Q: The target is molybdenum cofactor guanylyltransferase from Wohlfahrtiimonas: MSRIIGLILSGGAGSRLGGVNKGLVDIAGKPLAAHVYDRLAPQVDAVYLSANHDQAAYRNICANIIEDQPEFYRDGPLAGLHSLIPYVDADDLIQVVTCDAPLLPRDLVAVQQDYLRAHQLDAVWPSDGERDHYGVLMVKGRCLPELTQLLKDQKRRIRDFLTQMNSGAVPFADPTAFINGNDSAALERIATILKDKTC

The starting antibody Fv, numbered sequentially along each chain: VH: EVQLVESGPGLVQPSQSLSITCTVSGFSDTPDNIHWVRQSPGKGLEWLGVIFSIGITKYNAAFISRLSITKDNSKSQVFFKMNSLQPNDTAVYYCDREDESTGLIEYWGQGTLVTVSA VL: DVLMTQSPLSLPVSLGDQASISCRSSQTLPHEYGHYFLEWYLQKPGQSPKLLIYKASKVYYGVPDRFSGSGSGTDFTLKISRVEAEDLGVYYCFQGVGEQATFGGGTKLEIK

Modelled complex:
């Protein structure tokens, strides 16, 4: 029986000048990545978190921590997805999310899975009418082995991966569902929404 | 494919403030950290500071007392302000995009020349 | 502060020559899995700098394979196996892990 595997990308933990690990920024009483975990975990069979730094802190959030392979260390989000290959089967579905988007729809996985099946796609991502959110990617496990050659060819963008397969955007009506904690105003909006128990 | 464009005043009087706007466009899968670098004939390339995607800043210690970097994500703009300019601050000022996931500064703006009159 | 010293300051060449540019840091640069976080940039006349090499030895996407980088610790080298006219300009090494970022002073590659 195929599984749905969640992957949380911690992303910017390794900025050159020791920037902030966004996933560990507290908001509404717990880290951003913990909010993301709480939204994703009920929708999937297992969750892995990709982190190259602060693994001890992230283990308080997710038991399954993975790190970029040495050859592709800090080569971008595709390196994080590549690190999941040993843990997934060809028939699995992989739901990727970023650690800084804590307002993910509680039906995200179901909606993306239904769309992927109805349109016979290998990969899907949400589009909210303002932008495409490629970091919230659902992809078939059998597509992941191609990542090795893409990374060796120094291709790092998620779109470089998507051109290898049949993929499409899934409409989502609410752009606030995919808001990232990219500044203090966004973090305050997120905190307000999270404290309002109707989300 | 990420593009950066600096927009600045060109000429600044001594002791006045410099304001430069960096407009960031193009597609990116990952968050941006925006660096500021200047280039002068006598000093080459000098790193001035960075604003991280989350809005936190770091500044070169030599400039920290007179430098402020802020941003407006809704306009995809980063604002550079430096106070108390002197003639030796004459330089080409660049904004640069660091990919937060890799730490690479891949994209530079075209630069804007700022001349501080003698 | 980490000081980055480049040599030579000027490197006159003939087209087709091999060229070698050195960058020395005042202290061991940070590294993980053998990857030293040092970049090389080329600034052609009238242009902004362009990334050539990252992690000391990895060639950036779209950069010709005649460019290579090597080194570890405090000593780093950029090599061009066969110089072409489009390679002329000023080469900068760069480090930016920790407290501050610093550039080398530049090496001008120019025709004899």
């Amino acid at each position: 029986m195929s599984r749905i595997i969640g992957l949380i990308l911690s992303g910017g933990a390794g900025s050159r000048l020791g920037g902030v690990n966004k996933g560990l920024v507290d908001i509404a009483g717990k880290p951003l990545a913990a909010h993301v975990y709480d939204r994703l975990a009920p929708q999937v069979d297992a969750v892995y978190l990709s982190a190259n730094h602060d693994q001890a802190a992230y283990r308080n959030i997710c038991a399954n921590i993975i790190e970029d392979q040495p050859e592709f260390y800090r080569d971008g989000p595709l390196a994080g997805l590549h690190s999941l290959i040993p843990y997934v089967d060809a028939d699995d579905l992989i739901q990727v999310v970023t650690c800084d988007a804590p307002l993910l729809p509680r039906d995200l996985v179901a909606v993306q899975q239904d769309y992927l099946r109805a349109h016979q796609l290998d990969a899907v991502w949400p589009s909210d009418g303002e932008r495409d959110h490629y970091g919230v990617l659902m992809v078939k496990g059998r597509c992941l082995p191609e990542l090795t050659q893409l990374l060796k060819d120094q291709k790092r963008r998620i779109r470089d991966f998507l051109t290898q397969m049949n993929s499409g955007a899934v409409p989502f009506a609410d752009p606030t569902a995919f808001i990232n904690g990219n500044d203090s105003a966004a973090l305050e909006r997120i905190a307000t929404i999270l404290k309002d128990k109707t989300c | 494919e990420v593009q950066l464009v600096e927009s600045g005043p060109g000429l600044v009087q001594p002791s006045q403030s410099l304001s430069i706007t960096c407009t960031v466009s193009g597609f990116s899968d990952t968050p941006d950290n925006i660096h500021w670098v200047r280039q002068s004939p006598g000093k080459g390339l000098e790193w001035l500071g960075v604003i991280f995607s989350i809005g936190i800043t770091k500044y070169n210690a030599a400039f920290i007392s007179r430098l402020s970097i802020t941003k407006d994500n809704s306009k995809s703009q980063v604002f550079f302000k430096m106070n108390s300019l002197q003639p030796n601050d004459t330089a080409v000022y660049y904004c640069d995009r660091e990919d937060e996931s890799t730490g690479l500064i891949e994209y530079w703006g075209q630069g804007t020349l700022v001349t501080v009159s003698a | 502060d980490v000081l980055m010293t480049q040599s030579p300051l000027s490197l006159p060449v003939s087209l087709g020559d091999q060229a070698s540019i050195s960058c020395r840091s005042s202290q061991t640069l940070p590294h993980e899995y053998g990857h030293y976080f040092l970049e090389w940039y080329l600034q052609k006349p009238g242009q902004s700098p362009k990334l050539l090499i990252y992690k000391a030895s990895k060639v950036y996407y779209g950069v010709p394979d005649r460019f290579s980088g090597s080194g570890s610790g405090t000593d780093f080298t950029l090599k061009i196996s066969r110089v072409e006219a489009e390679d002329l300009g000023v080469y900068y090494c760069f480090q930016g892990v920790g407290e501050q970022a610093t550039f080398g002073g530049g090496t001008k590659l120019e025709i004899k």

A: Every structure and binding outcome here is a prediction, with nothing measured.

Q: What does the mutant VH F27D/N33H do?

A: It is disfavored by the calculation. In CDR-H1, VH Phe27 packs against target Tyr134 and Arg159, whereas aspartate forms a salt bridge with Arg159 and leaves Tyr134. VH His33 trades a hydrogen bond to target Ser15 for one to the Gly14 backbone. Lost aromatic packing may outweigh the charge pair, but either edit could be responsible.

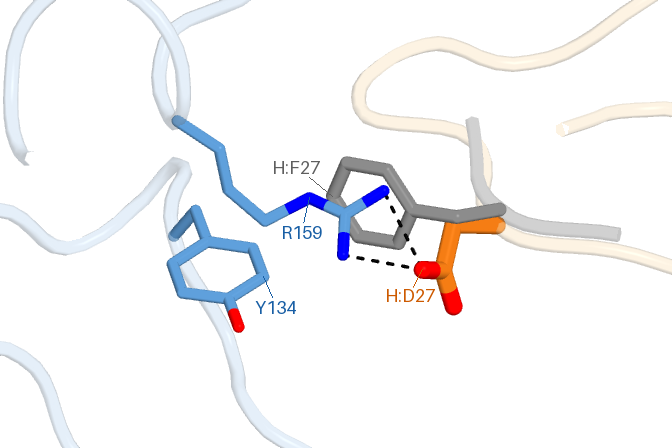
VH F27D beside target Tyr134 and Arg159, with the old side chain gray, the new one orange and target residues blue. These views use one predicted model apiece and draw its polar contacts as dashes; the text follows the consensus of the predictions, so the two can differ.

Q: And VH G103L, in CDR-H3?

A: The calculation shows essentially no change. Leucine keeps the backbone hydrogen bond to target Arg16 and adds packing against Ser15, Arg16 and Arg74. There seems to be room for it, but these polar neighbors may offer a hydrophobic group little.

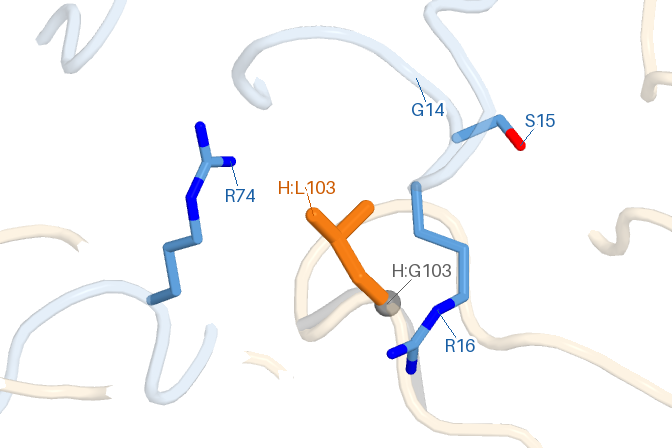
VH G103L with target Ser15, Arg16 and Arg74.

Q: How about VH N33W with VL Y61F?

A: That is a large predicted loss. VH Trp33 gives up the bond to target Ser15 and makes only glancing contacts, while VH Phe27 and Thr30 lose their packing. In CDR-L2, VL Phe61 exchanges packing on target Lys155 for a backbone bond to Gln154. The bulky indole may displace CDR-H1, though it is not tested alone.

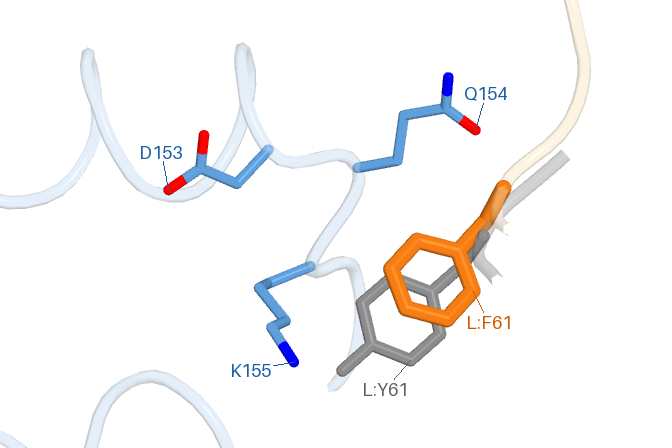
VL Y61F near target Asp153, Gln154 and Lys155.

Q: VH L104Y with VL Y61Q?

A: The pair is computed to be unfavorable. VH residue 104, in CDR-H3, only grazes the target as leucine or tyrosine. VL Gln61 loses the tyrosine's packing on target Lys155, which may contribute.

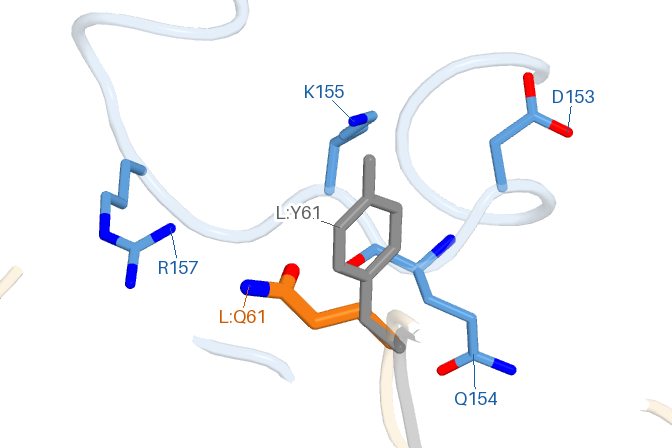
VL Y61Q near target Gln154, Lys155 and Arg157.

Q: What about VH I54L with VL V97T?

A: This mutant is predicted to stabilize the complex and becomes the template, the design that further edits build on. In CDR-H2, VH Leu54 keeps isoleucine's packing on target Val20 and Lys22 and also reaches Asn182 and Asp183, perhaps because it branches farther from the backbone. VL residue 97, in CDR-L3, skims target Arg16 and Leu17 either way. The contacts point toward leucine without isolating it.

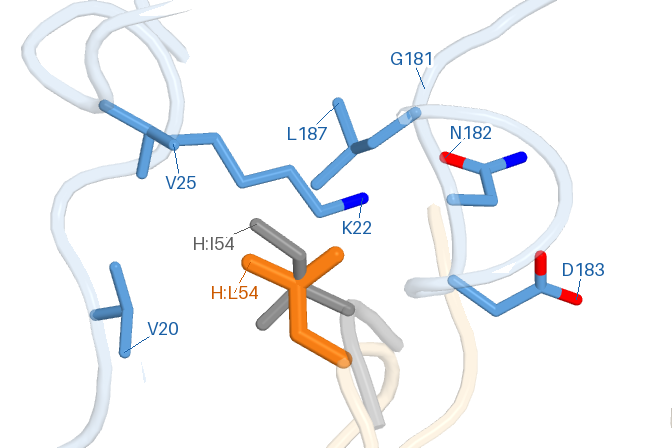
VH I54L among target Val20, Lys22, Asn182 and Asp183.

Q: How does VH E98R/S101D fare?

A: It is strongly disfavored by the calculation. In CDR-H3, VH Glu98 hydrogen-bonds to target Ser15, and arginine loses that bond. VH Asp101 engages target Arg74 and Gly76 more closely than serine does, but VH Asp29 lets go of target Ile158. A positive charge near target Arg16 and Lys22 plausibly fits poorly.

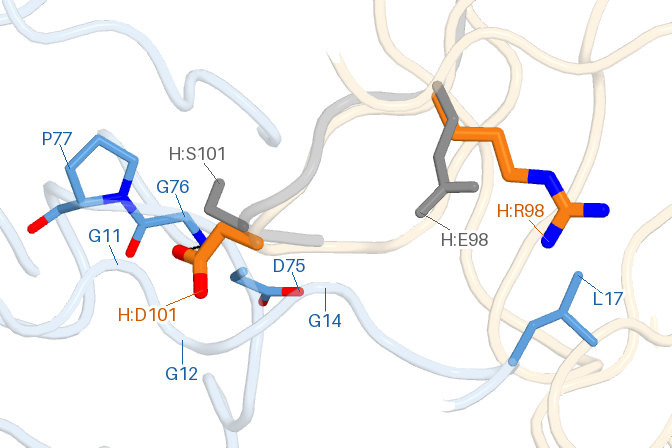
VH S101D and E98R with target Gly14, Leu17, Gly76 and Pro77.

Q: And VH Y107F?

A: The predicted effect is neutral. Neither ring holds a steady target contact from this CDR-H3 position, so the hydroxyl appears dispensable.

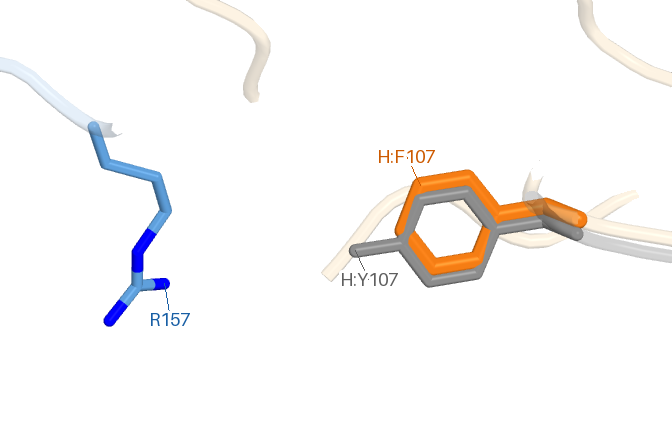
VH Y107F with target Arg157.

Q: What does VL Y60K do?

A: It gives a predicted gain and joins the template. This CDR-L2 tyrosine has no lasting target contact, and lysine merely brushes target Gln154. Elsewhere, VH Gly103 and VL Phe37 gain backbone hydrogen bonds to target Arg16, while VL Tyr61 leaves target Lys155. The benefit may be indirect, since lysine's own contacts do not explain it.

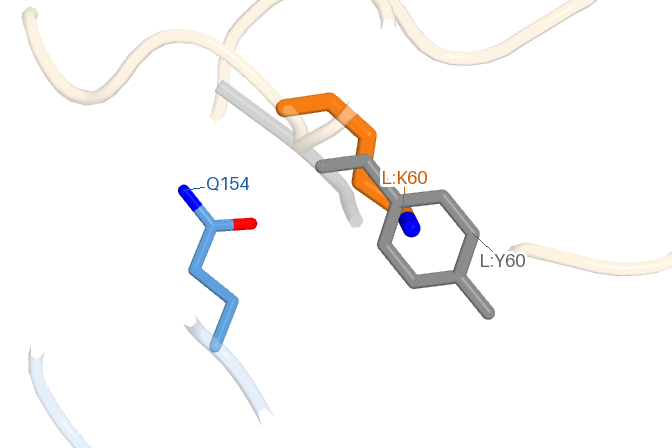
VL Y60K near target Gln154.

Q: VH T30P with VL E99F?

A: Together they are predicted to destabilize the complex. VH Thr30 rests on target Pro77, whereas proline sits against Asn182, and VH Phe27 and Asp29 lose their hold on target Tyr134 and Ile158. Proline's restricted backbone may reshape CDR-H1. VL residue 99, in CDR-L3, hardly meets target Leu17 in either form.

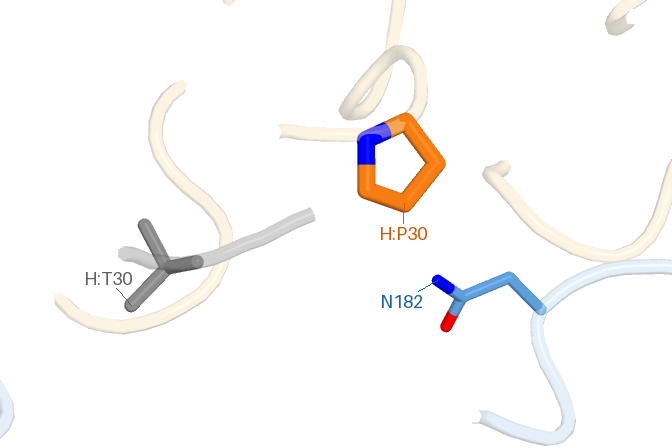
VH T30P near target Asn182, with the old binder overlaid on the new pose.

Q: How about VL K55M?

A: The calculation disfavors it. In CDR-L2, VL Lys55 forms a salt bridge with target Asp75 and a hydrogen bond to the Tyr73 backbone. Methionine is similar in length but can only lean on target Arg74, so the charged amine seems to be what counts.

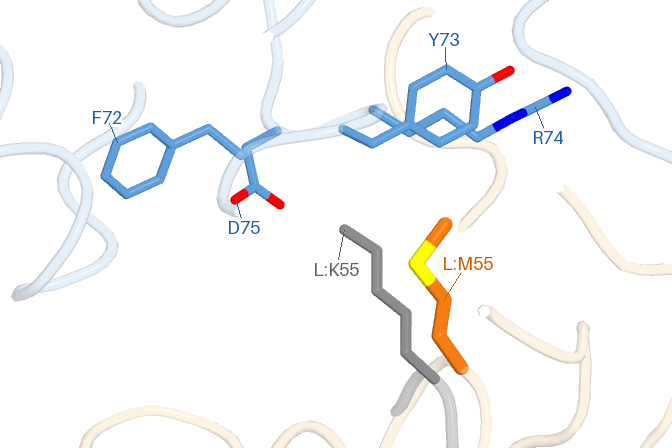
VL K55M with target Tyr73, Arg74 and Asp75.

Q: And VH D29F?

A: It is a predicted loss. VH Asp29 packs against target Ile158 and accepts a hydrogen bond from its backbone. Phenylalanine cannot make that bond and finds no steady partner. VH Phe27 and Thr30 also lose packing, suggesting that the aspartate anchors CDR-H1.

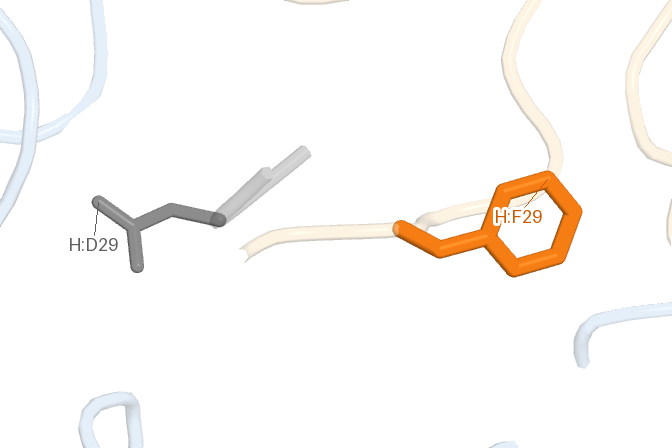
VH D29F, with the old binder overlaid on the new pose and no target residue close enough to draw.

Q: What happens with VH F52H and VL Y33L?

A: The calculation rates the mutant about level with the template. In CDR-H2, VH Phe52 covers target Ser15, Leu17 and Gly19, and histidine keeps only Ser15. In CDR-L1, VL Leu33 retains target Tyr73 but loses Pro70 and the hydrogen bond to Glu67. New bonds from VL Glu32 to target His53 and Tyr73 may compensate.

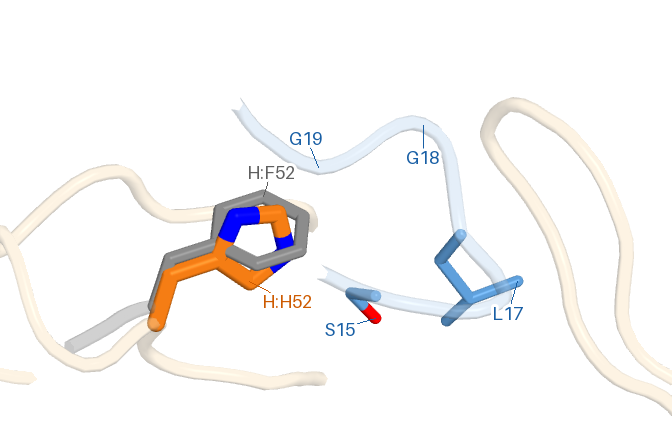
VH F52H with target Ser15, Leu17 and Gly19.

Q: VH G103S with VL G96F?

A: Predicted stability hardly moves. VH Ser103 adds hydrogen bonds to target Arg16, while VL Phe96, in CDR-L3, swaps a backbone bond to Arg16 for packing on Arg16 and Leu17. As with leucine at VH 103, extra contacts bring no clear benefit.

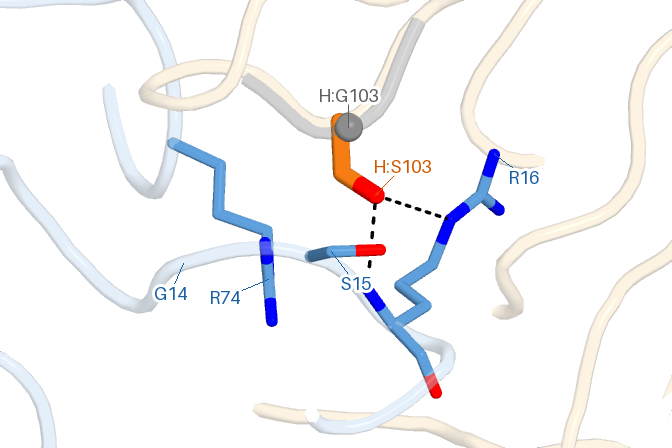
VH G103S with target Ser15, Arg16 and Arg74.

Q: What about VL E39H?

A: It is computed to be highly unfavorable. VL Glu39, in CDR-L1, forms a salt bridge with target Arg16, whereas the mostly neutral histidine makes no steady contact. VH Phe27 and Asp29 lose contacts too, so this charge pair may help position the whole Fv.

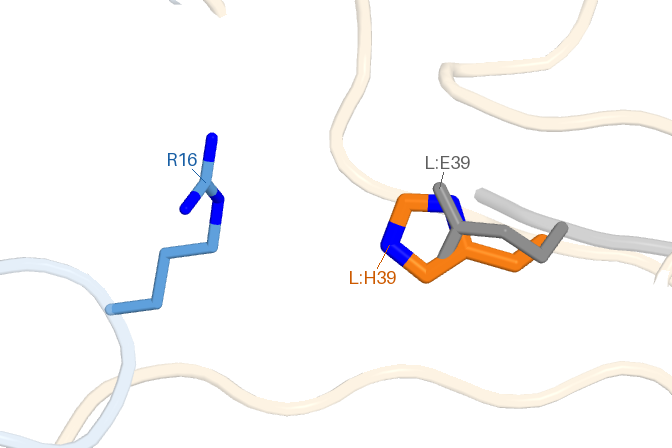
VL E39H with target Arg16.

Q: And VL L38T/K58L?

A: The computed result is roughly unchanged. VL Thr38, in CDR-L1, loses a faint contact with target Arg16, and VL Leu58, in CDR-L2, drops lysine's hydrogen bond to the target Glu71 backbone. Neither contact looks essential.

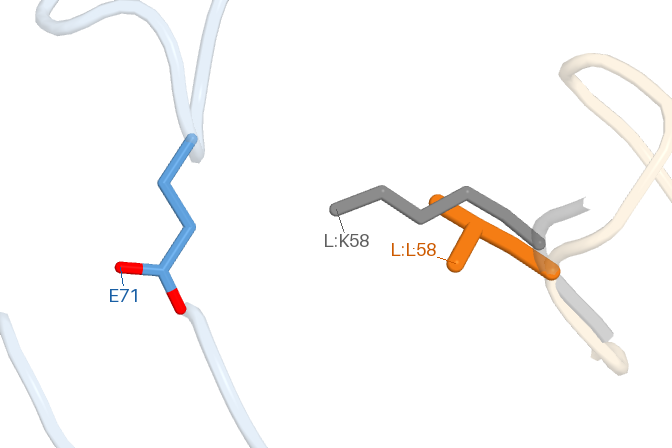
VL K58L with target Glu71.

Q: How does VL K58I/G96A fare?

A: It is favored by the calculation, and both edits enter the template. VL Ile58 also gives up the bond to target Glu71 and just grazes Gln154. VL Ala96 replaces glycine's backbone bond to target Arg16 with packing on Arg16 and Leu17. Phenylalanine reaches the same residues in a neutral mutant, so a methyl may fit better, but differing partner edits leave the credit uncertain.

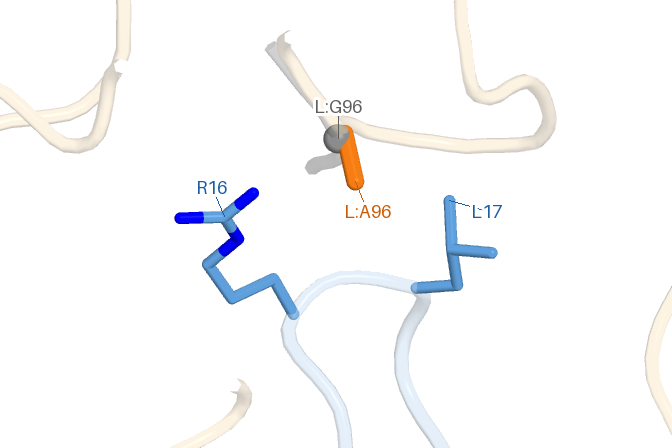
VL G96A with target Arg16 and Leu17.

Q: What does VH S53G/L54F do?

A: The complex is predicted to be destabilized. VH Gly53 replaces a lightly engaged serine, and VH Phe54 extends leucine's packing to target Val25 and Leu187. However, the salt bridge from VH Glu100 to target Lys22 disappears. The ring may crowd that lysine, or glycine may loosen CDR-H2.

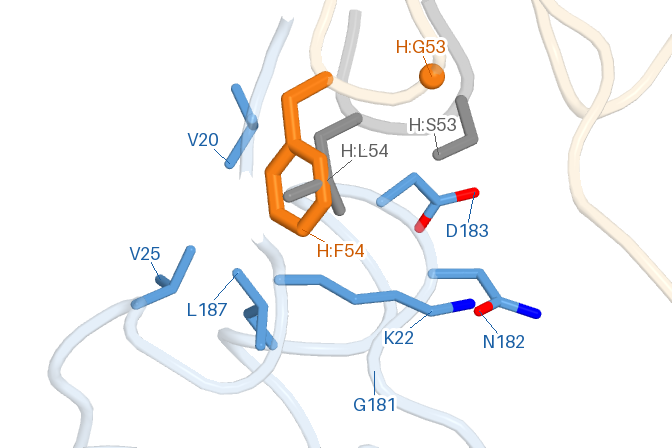
VH L54F and S53G with target Val20, Lys22, Val25 and Leu187.

Q: Which design is best overall?

A: The template carrying VH I54L and VL K58I/Y60K/G96A/V97T is a large predicted gain over the start: VH: EVQLVESGPGLVQPSQSLSITCTVSGFSDTPDNIHWVRQSPGKGLEWLGVIFSLGITKYNAAFISRLSITKDNSKSQVFFKMNSLQPNDTAVYYCDREDESTGLIEYWGQGTLVTVSA VL: DVLMTQSPLSLPVSLGDQASISCRSSQTLPHEYGHYFLEWYLQKPGQSPKLLIYKASIVKYGVPDRFSGSGSGTDFTLKISRVEAEDLGVYYCFQATGEQATFGGGTKLEIK

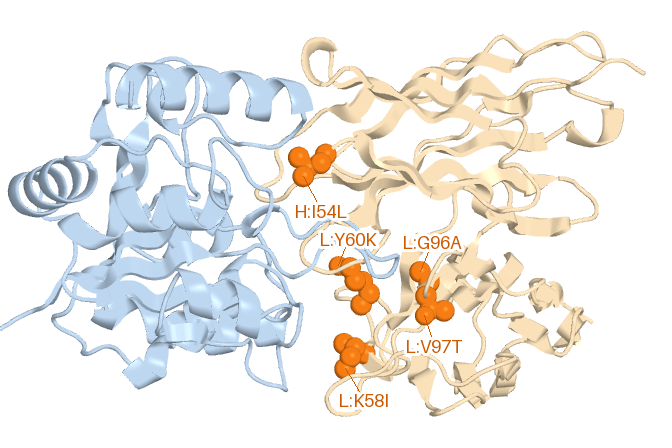
The final complex, with the target pale blue, the binder pale orange and changed side chains as orange spheres.

Q: What does this target want from a binder?

A: The predictions favor well-placed charges. Single edits support an acid at VL 39 for target Arg16, lysine at VL 55 for target Asp75, and aspartate at VH 29 for the target Ile158 backbone. Paired edits suggest keeping VH Glu98 against target Ser15 and VH Glu100 against target Lys22.

Around these, the calculation favors modest packing groups: VH Leu54 against target Val20 and Lys22, and VL Ala96 against target Arg16 and Leu17, though each arrives with another edit. VH Phe27 and Thr30 appear useful on target Tyr134 and Pro77. Lysine is preferred to tyrosine at VL 60, for unclear reasons, while VH 103 and 107 tolerate the changes tried.

The predictions argue against removing the anchoring charges and, less certainly, against proline at VH 30 or large rings at VH 33 and 54. More contacts alone do not reliably improve predicted binding.